# Nanobody replacements against a cro/C1-type HTH protein

The target was an HTH cro/C1-type domain-containing protein from Eubacteriales.

Target sequence: MTINQAFSIRVRAILKEKKMTQYRLEQATGLYHSTMTSILGAKTKASNFKSMALIIRALGYTVTDFFNDPVFDLDNLEIE

Starting nanobody, numbered sequentially: QVQLQESGGGLVQAGGSLRLSCAASGQTLNIIFMGWFRQAPGKEREFVALILWDSGLTYYADSVQGRFTISRDNAETTVYLQMNSLKPEDTAVYYCAALQLLRDSYYRGTLYWGQGTQVTVSS

A model of the two together, with the target as the first chain:
């Protein structure tokens, strides 16, 4: 499992818990729909750190709290 | 609390097949994913497969891609792992895992593990 997949899982979990749509996240971050869809589908090989930071802030999380989740501690978490 | 019960492990010859099941019970609301990990003797536990609960999107480790298929039964909160073309290298204890996100967990998910089921692939 890749770190981009773990990021997507974490974002999707928070959206579900907050009952927040992908559209609202796009509006809050200013990210294009195509960019958000690629991030949430974990389809990119490289993460754009600015995009990740915008998403984390728009979800109302600190960086520390966002990454404080077991999904980031799973064995064999690949960087790609 | 979520309780996970695996079943379906056993002894099988190389090239054979097994189907693992994992049923979740207890407080099963807001499950994010269910999946399978495995640990061979003297090795670290490694990812095998998972399925995102709401979307049904699946992820596999490279070592099992094309041979294993994860699936789910939403009504029974049960995940299955169909293991085909088994190799001696697949010999391990297979653990079911579930990630749950509850509000009172301070926006942090909780990862639950089953007790494991042994899969032994003989040559």
């Amino acid at each position: 499992m890749t770190i981009n997949q773990a990021f997507s899982i974490r974002v999707r979990a928070i959206l579900k818990e907050k009952k927040m749509t992908q559209y609202r996240l796009e509006q809050a971050t200013g990210l294009y729909h195509s960019t958000m869809t690629s991030i949430l589908g974990a389809k990119t090989k490289a993460s754009n750190f600015k995009s990740m930071a915008l998403i984390i802030r728009a979800l109302g999380y600190t960086v520390t709290d966002f990454f404080n989740d077991p999904v980031f501690d799973l064995d064999n978490l690949e960087i790609e | 609390q979520v309780q996970l019960q695996e079943s379906g492990g056993g002894l099988v010859q190389a090239g054979g097949s097994l189907r693992l099941s994992c049923a979740a019970s207890g407080q099963t609301l807001n499950i994010i994913f269910m999946g399978w990990f495995r640990q061979a003797p003297g090795k670290e536990r490694e990812f095998v497969a998972l399925i995102l609960w709401d979307s049904g999107l699946t992820y596999y480790a490279d070592s099992v891609q094309g041979r294993f298929t994860i699936s789910r039964d939403n009504a029974e909160t049960t995940v299955y792992l169909q293991m085909n073309s088994l190799k001696p290298e697949d010999t391990a204890v297979y653990y079911c895992a579930a990630l749950q996100l509850l509000r009172d967990s301070y926006y942090r998910g909780t990862l639950y593990w089953g007790q494991g089921t042994q899969v032994t692939v003989s040559s």

All structures and binding outcomes here were predicted by computer, not measured.

## CDR2 and CDR1 near target Ile9

With valine in place of Leu52 in CDR2, predicted affinity fell sharply relative to the starting design. Leu52 had packed against target Ile9, and the variant had no reliable pose. The shorter valine may have failed to reach this hydrophobic partner.

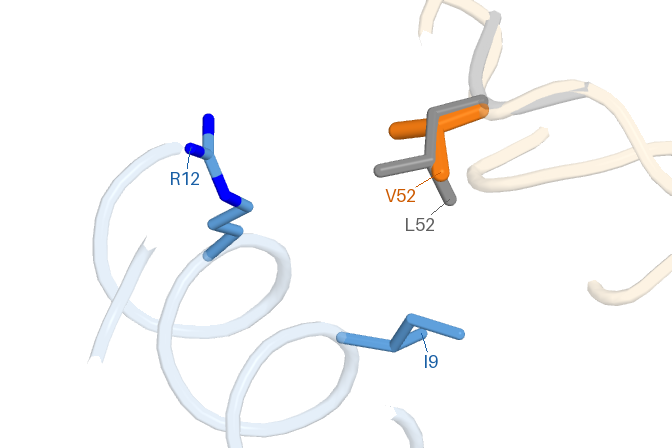
Valine in place of Leu52 near target Ile9 and Arg12, overlaid on the earlier pose, with the old side chain gray, the new one orange and target residues blue. Here and below, any dashes link polar atoms that lie close in one sampled model; the text counts only contacts that most of the models share.

In the predictions, valine in place of Ile32 in CDR1 appeared to compromise binding severely. Ile32 had rested against target Ala13, and the variant could not be placed confidently. Against so small a partner, the missing methyl group may have left a gap.

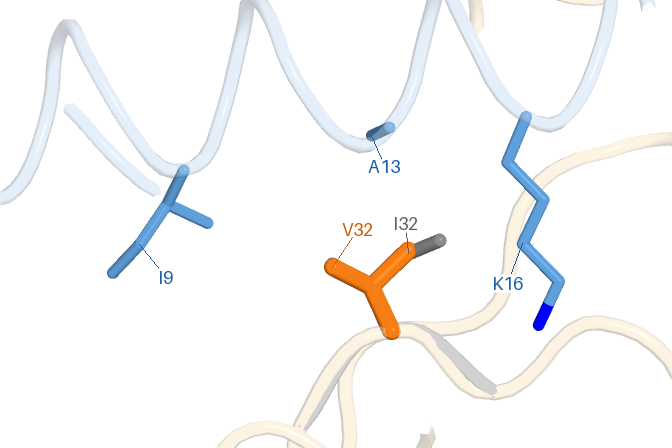
Valine in place of Ile32, overlaid on the earlier pose, with target Ile9, Ala13 and Lys16.

## CDR3 near target Tyr61 and Asp69

Against the starting design, glycine in place of Tyr106 likely won on predicted binding. The tyrosine had made no steady contact, and the glycine only grazed target Tyr61. Removing the ring may have let the loop settle closer. This variant became the current lead.

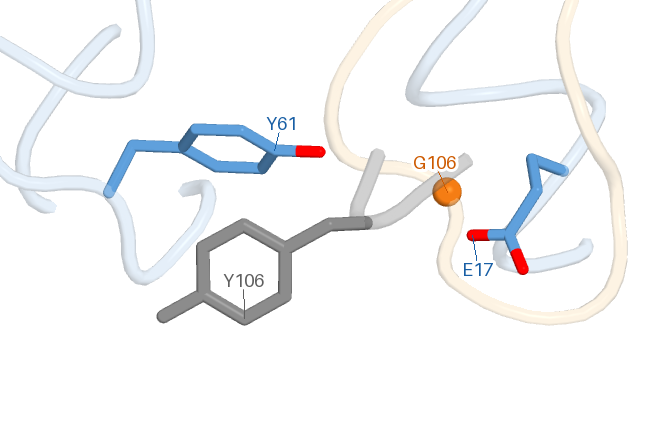
Glycine in place of Tyr106 near target Glu17 and Tyr61, with the old binder overlaid on the new pose.

With histidine in place of Leu99, the modelled grip neither tightened nor loosened appreciably. Packing against target Pro70 and Val71 gave way to a hydrogen bond with target Asp69, apparently an even trade. Leu99 was kept.

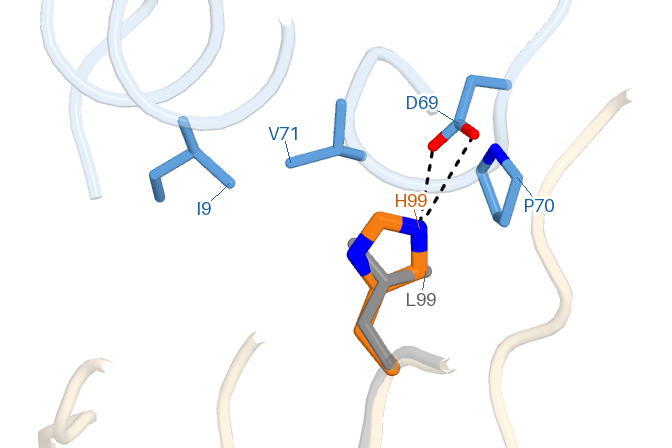
Histidine in place of Leu99, with target Ile9, Asp69, Pro70 and Val71.

The binder was next given serine in place of Gly109, which tightened its predicted grip. Serine kept the backbone hydrogen bond to target Asp69 and added another, plausibly the source of the gain, since a hydroxyl pairs well with a carboxylate. Binder Tyr107 gained packing against target Ile14 and Glu17, while binder Leu99 and Leu101 lost target Pro70 and Ala13, respectively. Ser109 joined the current lead.

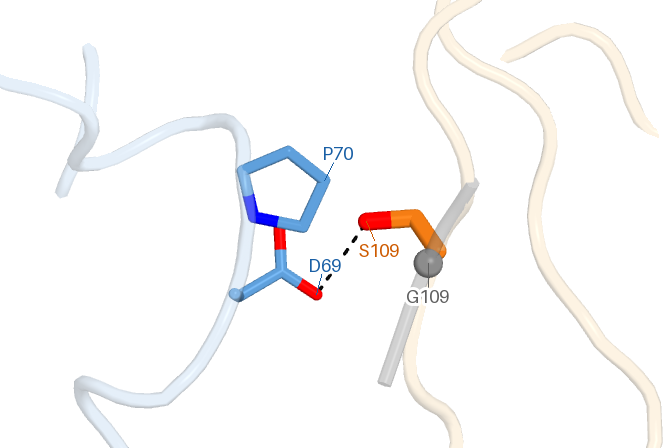
Serine in place of Gly109, with target Asp69 and Pro70.

## CDR2 near target Gln5 and Lys16

Predicted affinity dropped steeply with asparagine in place of Tyr59. The ring had lain against target Gln5 and Ile9, whereas asparagine only hydrogen-bonded to Gln5. Binder Phe33, Phe37 and Arg45 also traded contacts with target Met1 and Asn76 for target Leu74 and Asp75. The broad ring probably helped hold the binder in register.

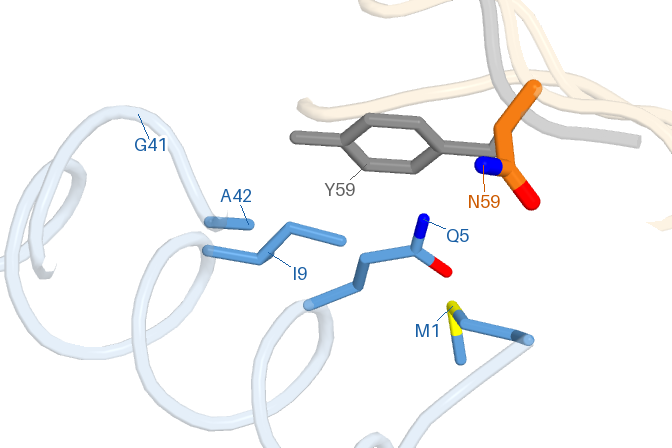
Asparagine in place of Tyr59, with target residues including Met1, Gln5 and Ile9.

Tyrosine in place of Asp54 appeared highly damaging to computed binding. Asp54 had formed a salt bridge with target Lys16, and no dependable pose emerged for the variant. A bulky, neutral ring presumably could not substitute for the charge pair.

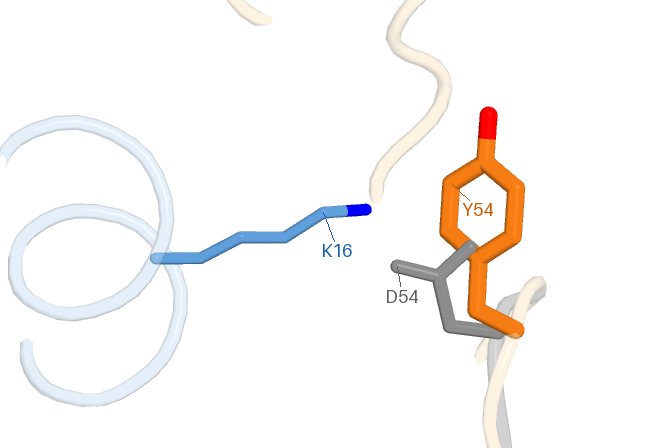
Tyrosine in place of Asp54, overlaid on the earlier pose, with target Lys16.

## CDR3 and CDR1 across the target helices

Against the current lead, glycine in place of Arg108 likely lost by a wide margin in predicted binding. Arg108 had only brushed target Arg10, Asn68 and Asp69, and glycine brushed Asp69 alone. However, neighbouring Tyr107 lost its packing against target Ile14, Glu17 and Lys18, suggesting that the arginine supported the loop's shape.

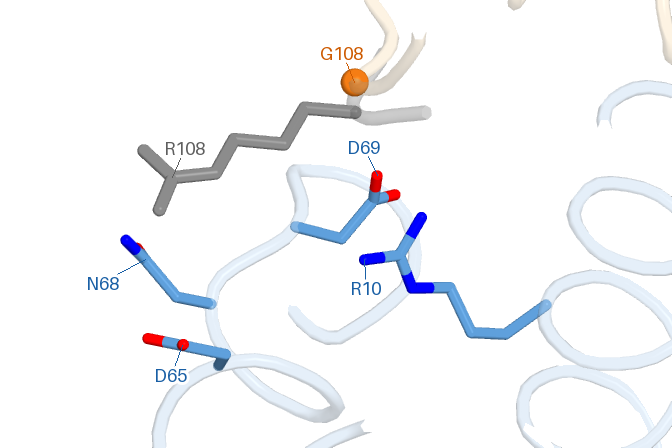
Glycine in place of Arg108, with target Arg10, Asp65, Asn68 and Asp69.

With aspartate in place of Phe33 and proline in place of Leu111, the modelled grip loosened greatly. Phe33 had packed against target Met1 and Ile9, and Leu111 against target Pro70; the variant had no reliable pose. Either a charge at a hydrophobic patch or a constrained CDR3 backbone could have been responsible.

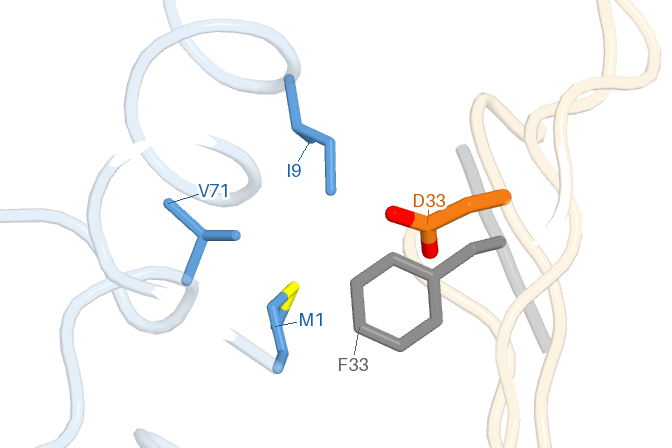
Aspartate in place of Phe33, with target Met1, Ile9 and Val71.

Introducing glutamine in place of Ile32 greatly weakened the predicted grip. Glutamine still packed against target Ala13, so the contacts did not explain the loss. Taken with the valine trial, this suggested a need for both the size and the nonpolar character of isoleucine.

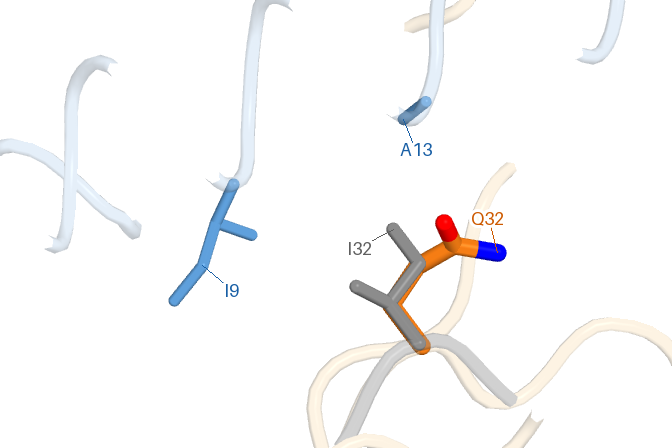
Glutamine in place of Ile32, with target Ile9 and Ala13.

Predicted affinity diminished with glutamate in place of Tyr107. The backbone hydrogen bond to target Arg10 survived, but packing against target Ile14, Glu17 and Lys18 gave way to packing and a hydrogen bond with target Tyr61. Binder Gly106 lost its own backbone bond to Tyr61. An acid probably suited the surface around target Ile14 and Glu17 poorly.

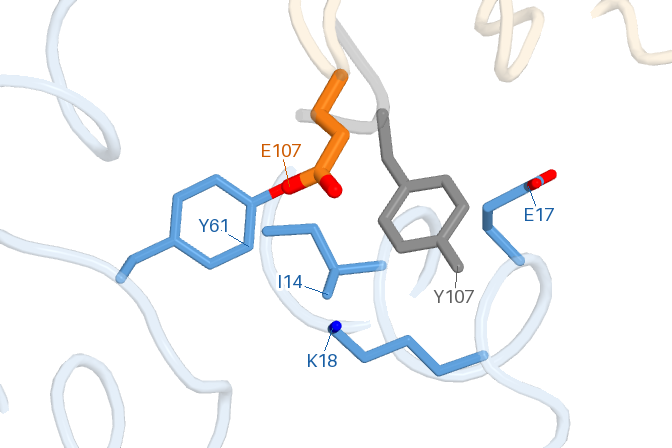
Glutamate in place of Tyr107, with target Ile14, Glu17, Lys18 and Tyr61.

Tyrosine in place of Phe33, together with leucine in place of Tyr107, appeared to boost computed binding. Tyr33 still packed against target Met1, though no longer against Ile9. Leu107 preserved the backbone bond to target Arg10 and the packing against target Ile14, Glu17 and Lys18, so a ring seemed unnecessary there. The contacts did not explain the gain, and neither replacement was tested alone. Both entered the current lead.

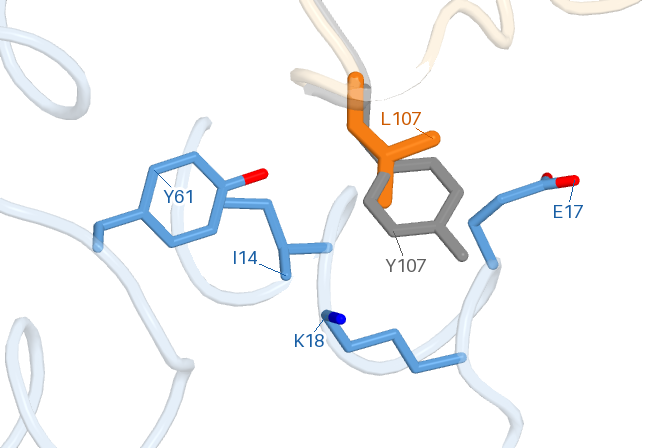
Leucine in place of Tyr107, with target Ile14, Glu17, Lys18 and Tyr61.

Tryptophan in place of Leu101 likely lost heavily to the current lead in predicted binding. Leucine had packed against target Glu17, whereas tryptophan met target Pro70 in a different pose. The large ring may have been hard to accommodate in this otherwise unchanged binder.

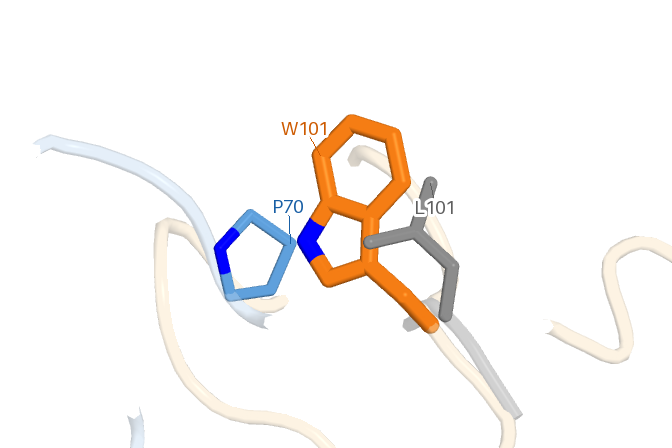
Tryptophan in place of Leu101 near target Pro70, with the old binder overlaid on the new pose.

The modelled grip loosened drastically with serine in place of Asp104. Neither residue contacted the target steadily, yet the pose changed. The aspartate may have helped organize CDR3, although the contacts offered no explanation.

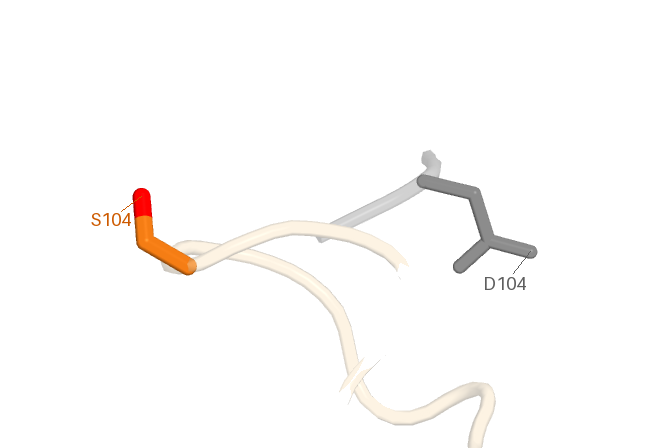
Serine in place of Asp104, with the old binder overlaid on the new pose and no target residue close enough to draw.

Introducing lysine in place of Thr110 left the predicted grip about as it was. Both residues only grazed target Pro70, so the added charge apparently found no partner. Thr110 was kept.

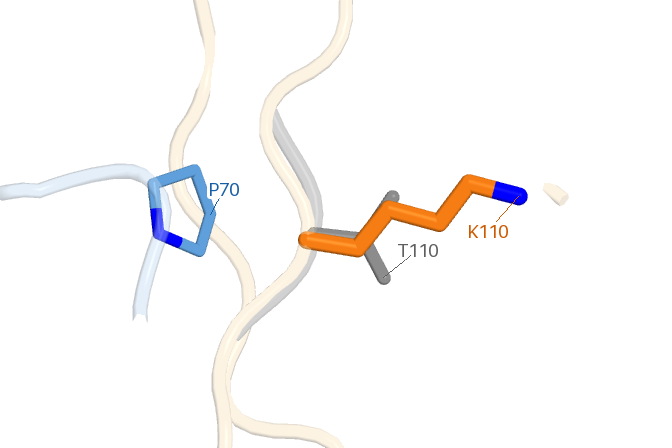
Lysine in place of Thr110, with target Pro70.

With aspartate in place of Leu29 and tryptophan in place of Leu101, predicted affinity was roughly retained. Trp101 now packed against target Ala13, Ile14 and Glu17. Binder Leu107 gained packing against target Tyr61 and Asp65, and binder Arg108 bonded to the backbone of target Asn68. However, binder Arg103 lost its salt bridge with target Glu17, and binder Gly106 its backbone bonds to target Arg10 and Tyr61. Since tryptophan alone had fared far worse, Asp29 seemed to compensate indirectly, as neither residue at position 29 made steady contact. The pair was not carried forward.

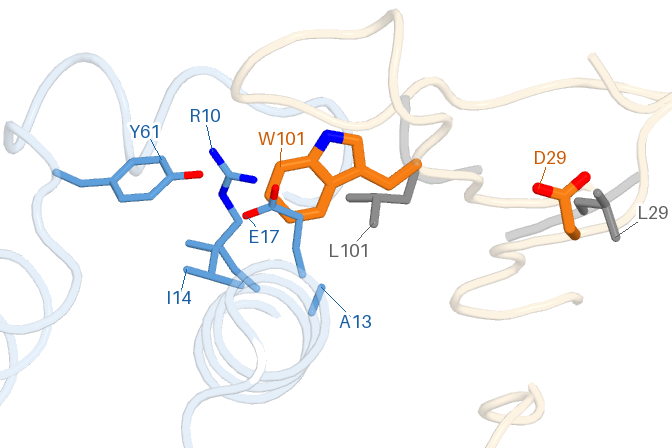
Tryptophan in place of Leu101 and aspartate in place of Leu29, with target Arg10, Ala13, Ile14, Glu17 and Tyr61.

Leucine in place of Ile31 appeared to impair computed binding severely. Neither isomer touched the target steadily, but the pose changed. The altered branching may have disturbed CDR1 next to Ile32; the contacts gave no direct reason.

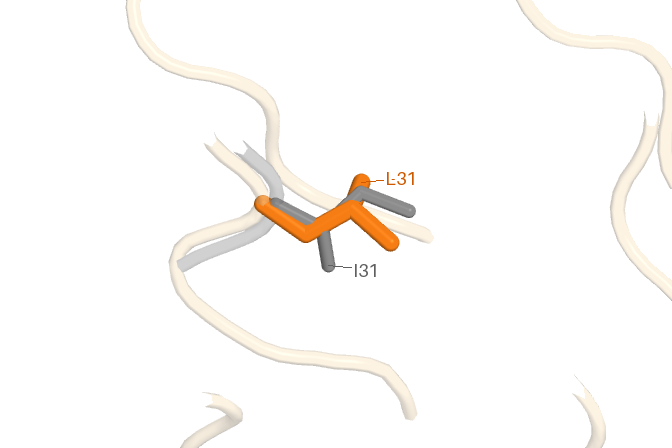
Leucine in place of Ile31, with the old binder overlaid on the new pose and no target residue close enough to draw.

## The resulting interface

The best design carried Tyr33, Gly106, Leu107 and Ser109. It had a confidently modelled interface and was predicted to bind far better than the starting nanobody.

Final sequence: QVQLQESGGGLVQAGGSLRLSCAASGQTLNIIYMGWFRQAPGKEREFVALILWDSGLTYYADSVQGRFTISRDNAETTVYLQMNSLKPEDTAVYYCAALQLLRDSGLRSTLYWGQGTQVTVSS

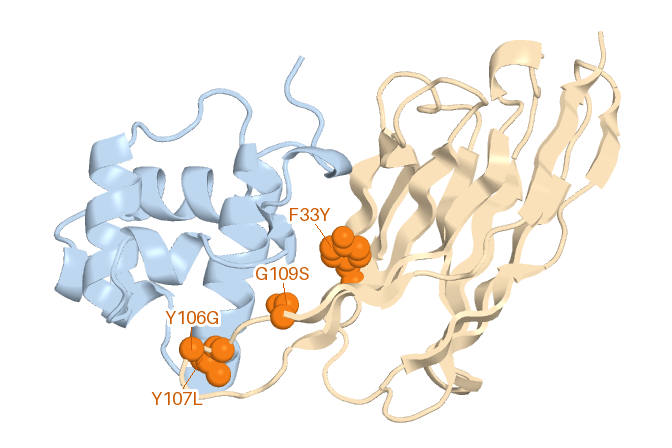
The whole final complex, with the target pale blue, the binder pale orange and side chains that differ from the start as orange spheres.

The predictions favored hydrophobic coverage of the target's helical face: binder Leu52 and Tyr59 against target Ile9, binder Ile32 against target Ala13, and a nonpolar side chain such as binder Leu107 against target Ile14, Glu17 and Lys18. Binder Tyr33, Phe47 and Leu50 covered target Met1, while binder Leu99 and Leu111 met target Val71 and Pro70.

The favored polar contacts were salt bridges from binder Asp54 to target Lys16 and from binder Arg103 to target Glu17, with hydrogen bonds from binder Ser109 to target Asp69. Glycine suited binder position 106, whose backbone bonded to target Arg10 and Tyr61. Binder positions 99 and 110 tolerated histidine and lysine, respectively.

The predictions disfavored shorter side chains at binder positions 32, 52 and 59, glutamine at 32, tyrosine at 54, an acid at 107, and tryptophan alone at 101. They also favored keeping binder Ile31, Asp104 and Arg108, whose replacement was costly despite little or no direct contact with the target.